Fitting a helical minibinder to a DUF1905 protein

Exposed aromatic rings bordered by charged loops pose a chemical problem: a binder must cover the greasy surface without stranding polar groups away from water. Here that site belonged to a DUF1905 domain-containing protein from Actinomycetes, and the binder was a 69-residue, three-helix miniprotein.

Target sequence: MAGTGRSTAAGTRFEFEAELWRWQARTDSWVFLALPEQVSDEIADLPLPPAGFGSVKVAVTLGGSRWSTSIFPDAGRRTYVLPVKAAVRRAEKVDVGDVVRVGVETLG

Starting binder: QNENGFEGAVRDMTLRQALRELEKWKQELEAKLAAAKGSGDEDRADDLEAMLFMNRVYREYVERLLANQ

Predicted structure:
């Protein structure tokens, strides 16, 4: 069961499992995962500095990979989505359809 | 309720105002991406490309809403 994040000087951390999926836009696509609704609600309630269109800057851990990115509110869903770039997918040998365990820490 | 979502971020804007703000954000991101590529900062360039993808997704969403007016 995913634990509640703890607030520290380094931000609030969450861990969860999520499936990788491809978001197809008009001219291109990108691979994402969705944060669970409970985790998304907790992040939305954090007193974070404003960012572009509701985005939140995070540090991500997936397997042996760690990088910084932004998570974005999904306009049609009540969740944040997290982009998983190709370099990480290659390094971790994961792709669309795989379920991955993800650590997310808000940066602030 | 998710007041930090995209709909929360634009709830007080008209749809056309949202398109203008998305265009401003796109222009800022493109300038930063050119700079990141010029300096060889691949991780920053990747992050900016993901942001540009989301900018396109949000624009398509707003355009769909306008088409339904």
């Amino acid at each position: 069961m995913a634990g509640t994040g703890r607030s520290t000087a380094a931000g609030t951390r969450f861990e969860f499992e999520a499936e990788l999926w491809r978001w197809q836009a008009r001219t291109d696509s990108w691979v994402f995962l969705a944060l669970p609704e409970q985790v998304s609600d907790e992040i939305a309630d954090l007193p974070l500095p404003p960012a572009g269109f509701g985005s939140v800057k995070v540090a991500v851990t997936l397997g042996g990979s760690r990088w910084s990115t932004s998570i974005f509110p999904d306009a049609g869903r009540r969740t944040y989505v997290l982009p998983v770039k190709a370099a990480v997918r290659r390094a971790e040998k994961v792709d669309v359809g795989d379920v991955v365990r993800v650590g997310v820490e808000t940066l602030g | 309720q998710n007041e930090n979502g995209f709909e929360g971020a634009v709830r007080d804007m008209t749809l056309r105002q949202a398109l203008r703000e998305l265009e401003k954000w796109k222009q800022e991101l493109e300038a930063k991406l050119a700079a990141a590529k010029g300096s060889g900062d691949e991780d920053r360039a990747d992050d900016l490309e993901a942001m540009l993808f989301m900018n396109r997704v949000y624009r398509e969403y707003v355009e769909r809403l306008l088409a339904n007016q």

All structures and effects on binding were computed, not measured. Each mutant was made from the best design so far, called the template, and its replacements were kept only if it ranked higher.

The first mutant combined G8→R and M51→A. Binder G8 had no stable partner, while M51 rested on target F72. Engagement with the target was predicted to intensify, and both replacements were kept. A51 still reached F72, R8 grazed target A44, and binder Y58 gained target A75. A smaller residue may let helix 3 settle better, though neither replacement was tested alone.

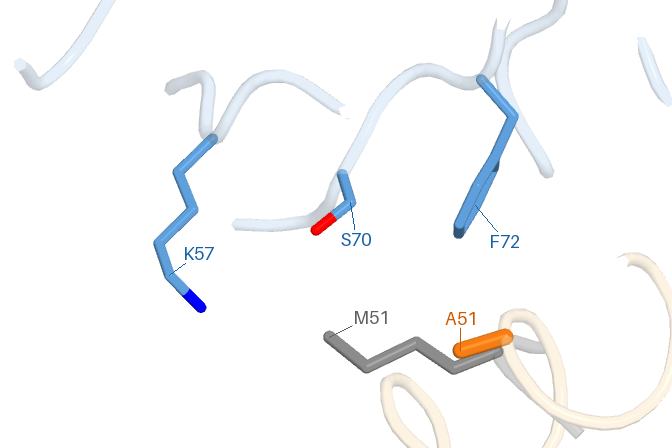
M51→A near target F72, with the old side chain gray, the new one orange and target residues blue. Dashes in these pictures mark polar contacts in a single prediction; the discussion ignores those that don't recur across predictions.

D43→E and D47→A changed a salt-bridge partner of target K85 and a hydrogen-bond partner of target T69 and S70, respectively. For predicted binding, the pair was beneficial and joined the template. E43 lay against target W67 and S68, bonding to the S68 backbone, and A47 rested on T69. Removing a partly buried charge at 47 may have outweighed the lost hydrogen bonds.

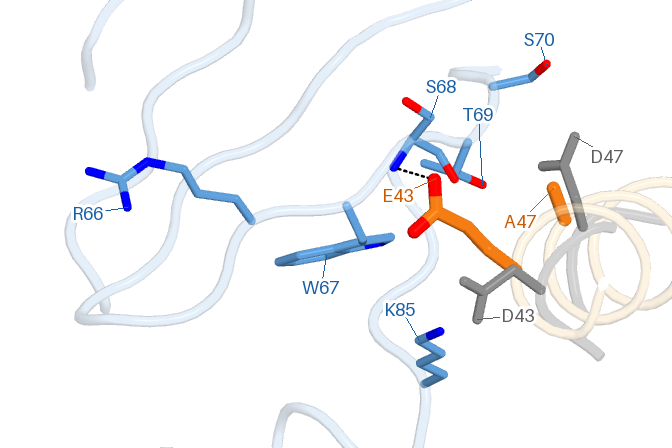
D43→E and D47→A with target W67, S68, T69 and K85.

Next came N4→F, E7→G and E21→Q. Binder N4 hydrogen-bonded to the backbone of target D74 and R77, E7 grazed target G76, and E21 touched target F53. In the model, this mutant behaved much like the template. F4 spread over a target patch including A44, P73 and Y80, so added packing perhaps offset the missing bonds.

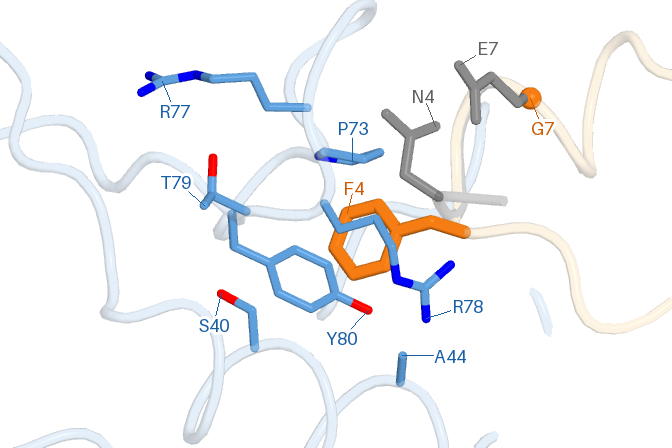
N4→F and E7→G with target A44, P73, R77 and Y80.

E7→M, D46→S and A50→E involved that same light touch on target G76, a salt bridge to target K85, and a methyl group against target W30 and P83. Predicted binding was judged worse than the template's. The salt bridge disappeared, and E50, although bonded to target T69, put a charge against nonpolar rings. Either could explain the decline.

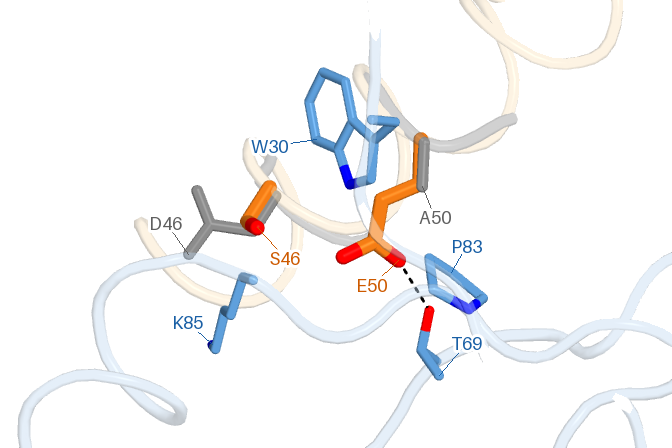
A50→E and D46→S with target W30, T69, P83 and K85.

N4→S and G5→P replaced the loop-binding asparagine and a glycine that skimmed target F53, G54 and P73. The prediction showed essentially no change from the template. S4 met target R78, and P5 lay against target P73, R78 and Y80, apparently another even trade of hydrogen bonds for packing.

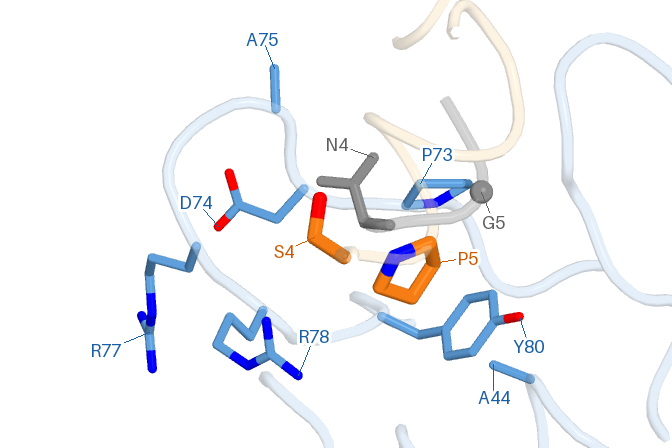
N4→S and G5→P with target P73, R78 and Y80.

A9→V and V10→T altered two helix 1 residues resting on target F53. Engagement was expected to remain steady. Both still touched that ring, and V9 also reached target P73. Threonine has nearly the shape of valine, which may explain the tolerance.

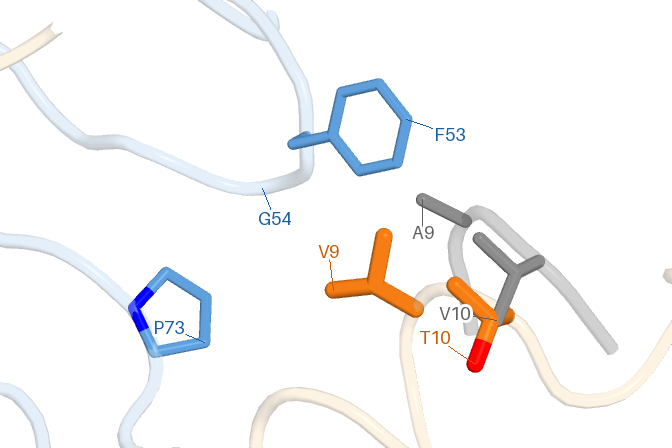
A9→V and V10→T with target F53, G54 and P73.

V10→T returned alongside Y58→N. Binder Y58 lay against target F53 and A75 and hydrogen-bonded to the backbone of target P73. The pair was detrimental to modelled binding. T10 kept its contact, but N58 held none, suggesting that asparagine was too short to do the tyrosine's work.

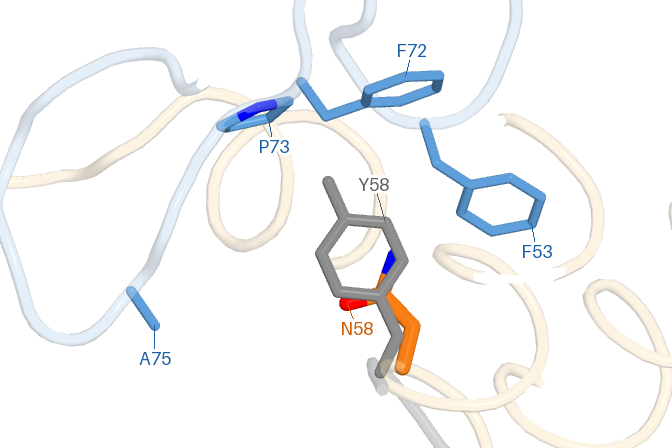
Y58→N with target F53, F72, P73 and A75.

Another mutant joined G5→P with F53→P and Y61→R. The binder's own F53 nestled among target W23, W30, F32 and nearby loop residues, while Y61 touched target A75. It behaved as a severely compromised binder in the prediction. P53 retained only W30, whereas R61 still reached A75. Losing the ring and putting proline inside helix 3 probably did most of the damage.

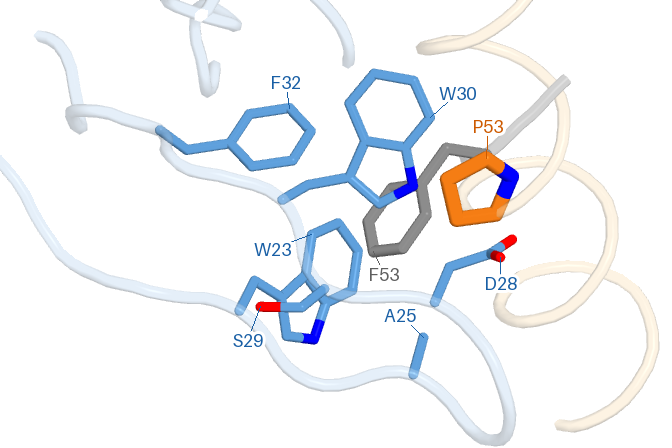
Binder F53→P with target W23, W30 and F32.

F6→Y and E60→Y changed a ring touching target F53, P73 and A75, and a glutamate bonded to the backbone of target R26. Computed binding was judged weaker. Neither tyrosine found a lasting partner, and binder N4 lost its bonds to target D74 and R77. The extra hydroxyl at 6 may have displaced helix 1, though the loss at 60 could also matter.

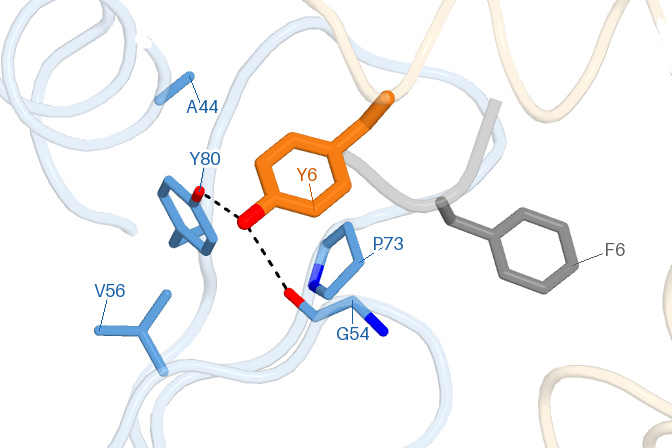
F6→Y near target A44, P73 and Y80, with the old binder laid onto the new pose.

Q1→S, V10→T and A47→N came together. Binder Q1 had no regular partner, V10 touched target F53, and A47 touched target T69. The result was a predicted improvement, and all three entered the template. N47 hydrogen-bonded to T69 and the target S68 backbone, while the S1 backbone bonded to target R78. A neutral amide plausibly supplied polar bonds without aspartate's charge, but its share of the gain was not isolated.

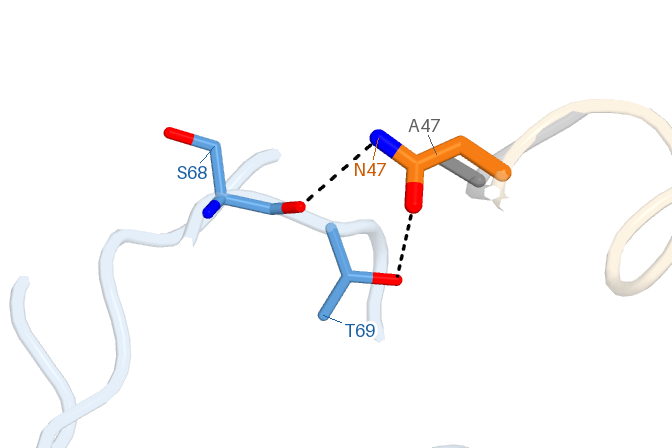
A47→N with target S68 and T69.

D46→L and Y58→G replaced the partner of target K85 and the tyrosine spanning target F53, P73 and A75. Engagement was predicted to fade sharply. The binder could not be placed reliably, leaving no new contacts to interpret. Losing both interactions, with a flexible glycine in the helix, is a plausible cause.

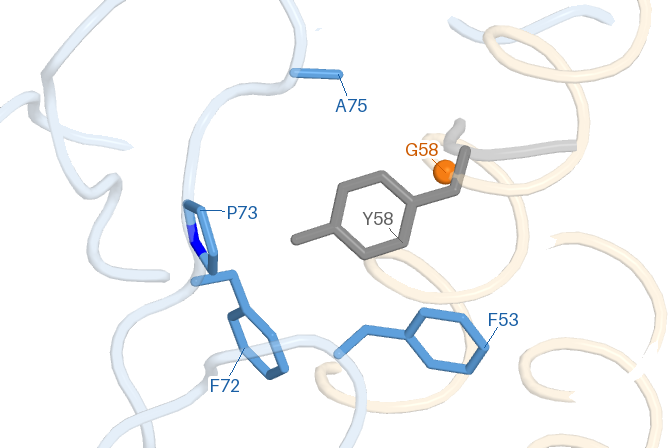
Y58→G near target F53, P73 and A75, with the mutant laid onto the template's pose.

S1→N and N4→D altered the binder's tip, where S1 bonded to target R78 and N4 to the backbone of target D74, A75 and R77. The computed effect on binding was detrimental. N1 only brushed R78, and D4 shifted to target G76 and R77. Aspartate cannot donate hydrogen bonds as asparagine does, but earlier mutants tolerated losing N4, so position 1 may have contributed.

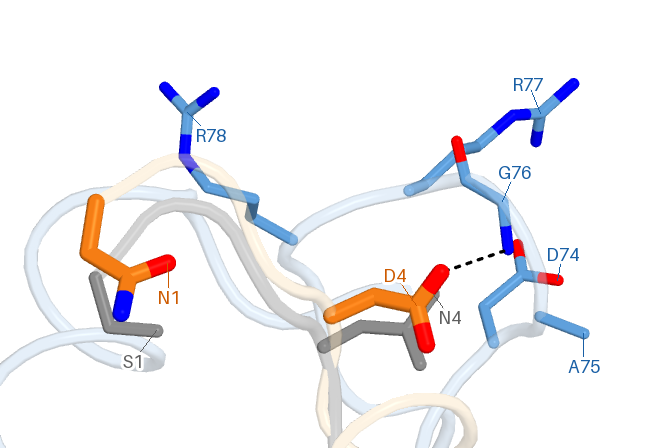
N4→D and S1→N with the target loop from D74 to R78.

L22→V and R56→Y changed a leucine on target F53 and an arginine paired with target D28. The modelled mutant behaved about like the template. V22 kept its contact, and Y56 leaned on target A25 and R26 while binder E60 let go of R26. Gains and losses apparently cancelled.

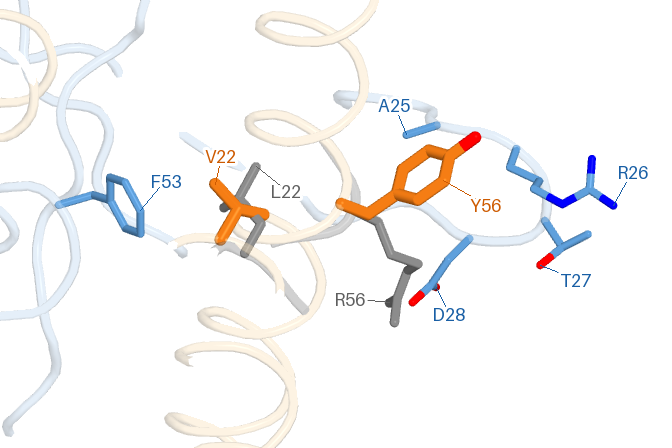
R56→Y and L22→V with target A25, R26, D28 and F53.

S1→D and N4→Y revisited the residues holding the target loop from D74 to R78. Against the template, predicted binding was judged worse. D1 had no stable partner, and Y4 lay on target A44 instead. Releasing both holds on the loop probably cost more than that packing returned.

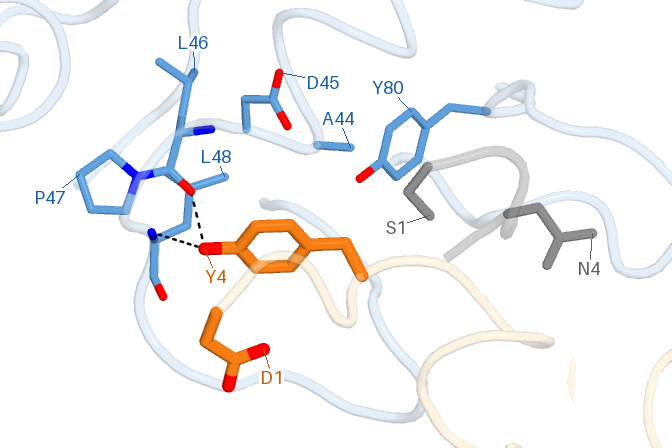
N4→Y and S1→D near target A44, D45 and Y80, with the old binder laid onto the new pose.

W25→Y and M54→F changed a tryptophan against target G52 and F53, and a methionine among target W23, F32, F72 and V81. The prediction was a regression from the template. Both new residues kept the same partners, so their contacts do not explain it. Small losses at binder N4, F6 and E43 hint at a shifted fit.

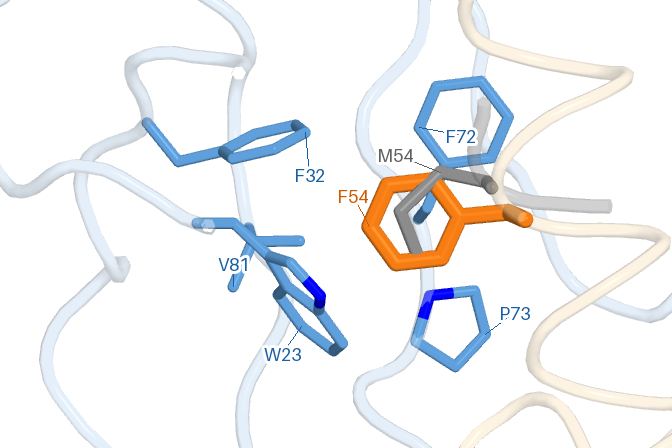
M54→F with target W23, F32, F72 and V81.

E7→D, E21→Q and L22→A involved a glutamate grazing target A75 and two helix 2 residues lying on target F53. For predicted binding, the combination was strongly detrimental. A22 still touched the ring, Q21 scarcely did, and D7 had no lasting partner. Since E21→Q and valine at 22 had been tolerated in other mutants, alanine may have been too small to support this patch or the binder's core.

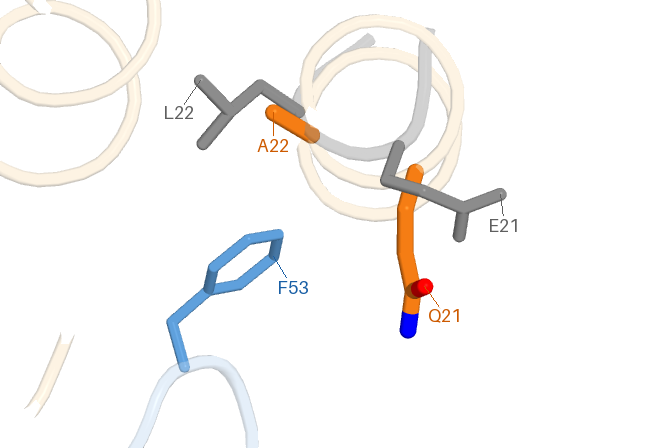
E21→Q and L22→A with target F53.

The best design overall was the tenth mutant, carrying Q1→S, G8→R, V10→T, D43→E, D47→N and M51→A relative to the start. It ranked far above the starting binder, with a confidently predicted interface.

Its sequence: SNENGFERATRDMTLRQALRELEKWKQELEAKLAAAKGSGDEERADNLEAALFMNRVYREYVERLLANQ

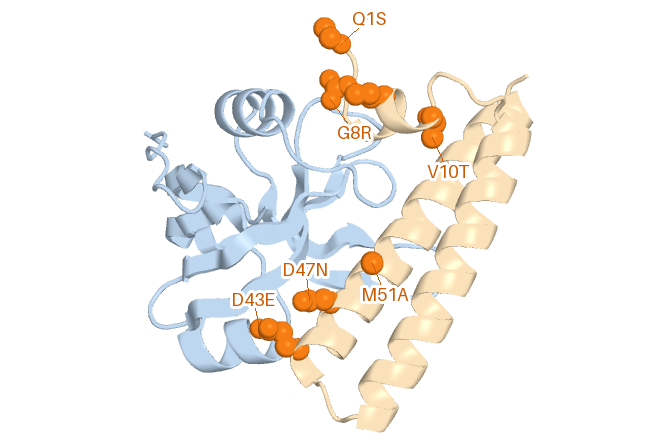
The whole complex, with the target pale blue, the binder pale orange and side chains that differ from the start as orange spheres.

The predictions favor a binder that covers two hydrophobic features. Against the target's W23, W30, F32 and F72 surface, they favor phenylalanine at binder position 53, flexible methionine at 54, and alanines at 50 and 51. Around target F53, they favor binder F6, W25 and Y58, with leucine or valine at 22.

At the rim, they favor matched polar groups: binder N47 beside target S68 and T69, binder D46 opposite target K85, and binder S1 and N4 along the target's D74 to R78 loop. Because replacements came in groups, the cautions are inferences: avoid proline at binder position 53, charge at 50, very small residues at 22 or 58, and changing both 1 and 4 in ways that loosen their hold on the loop.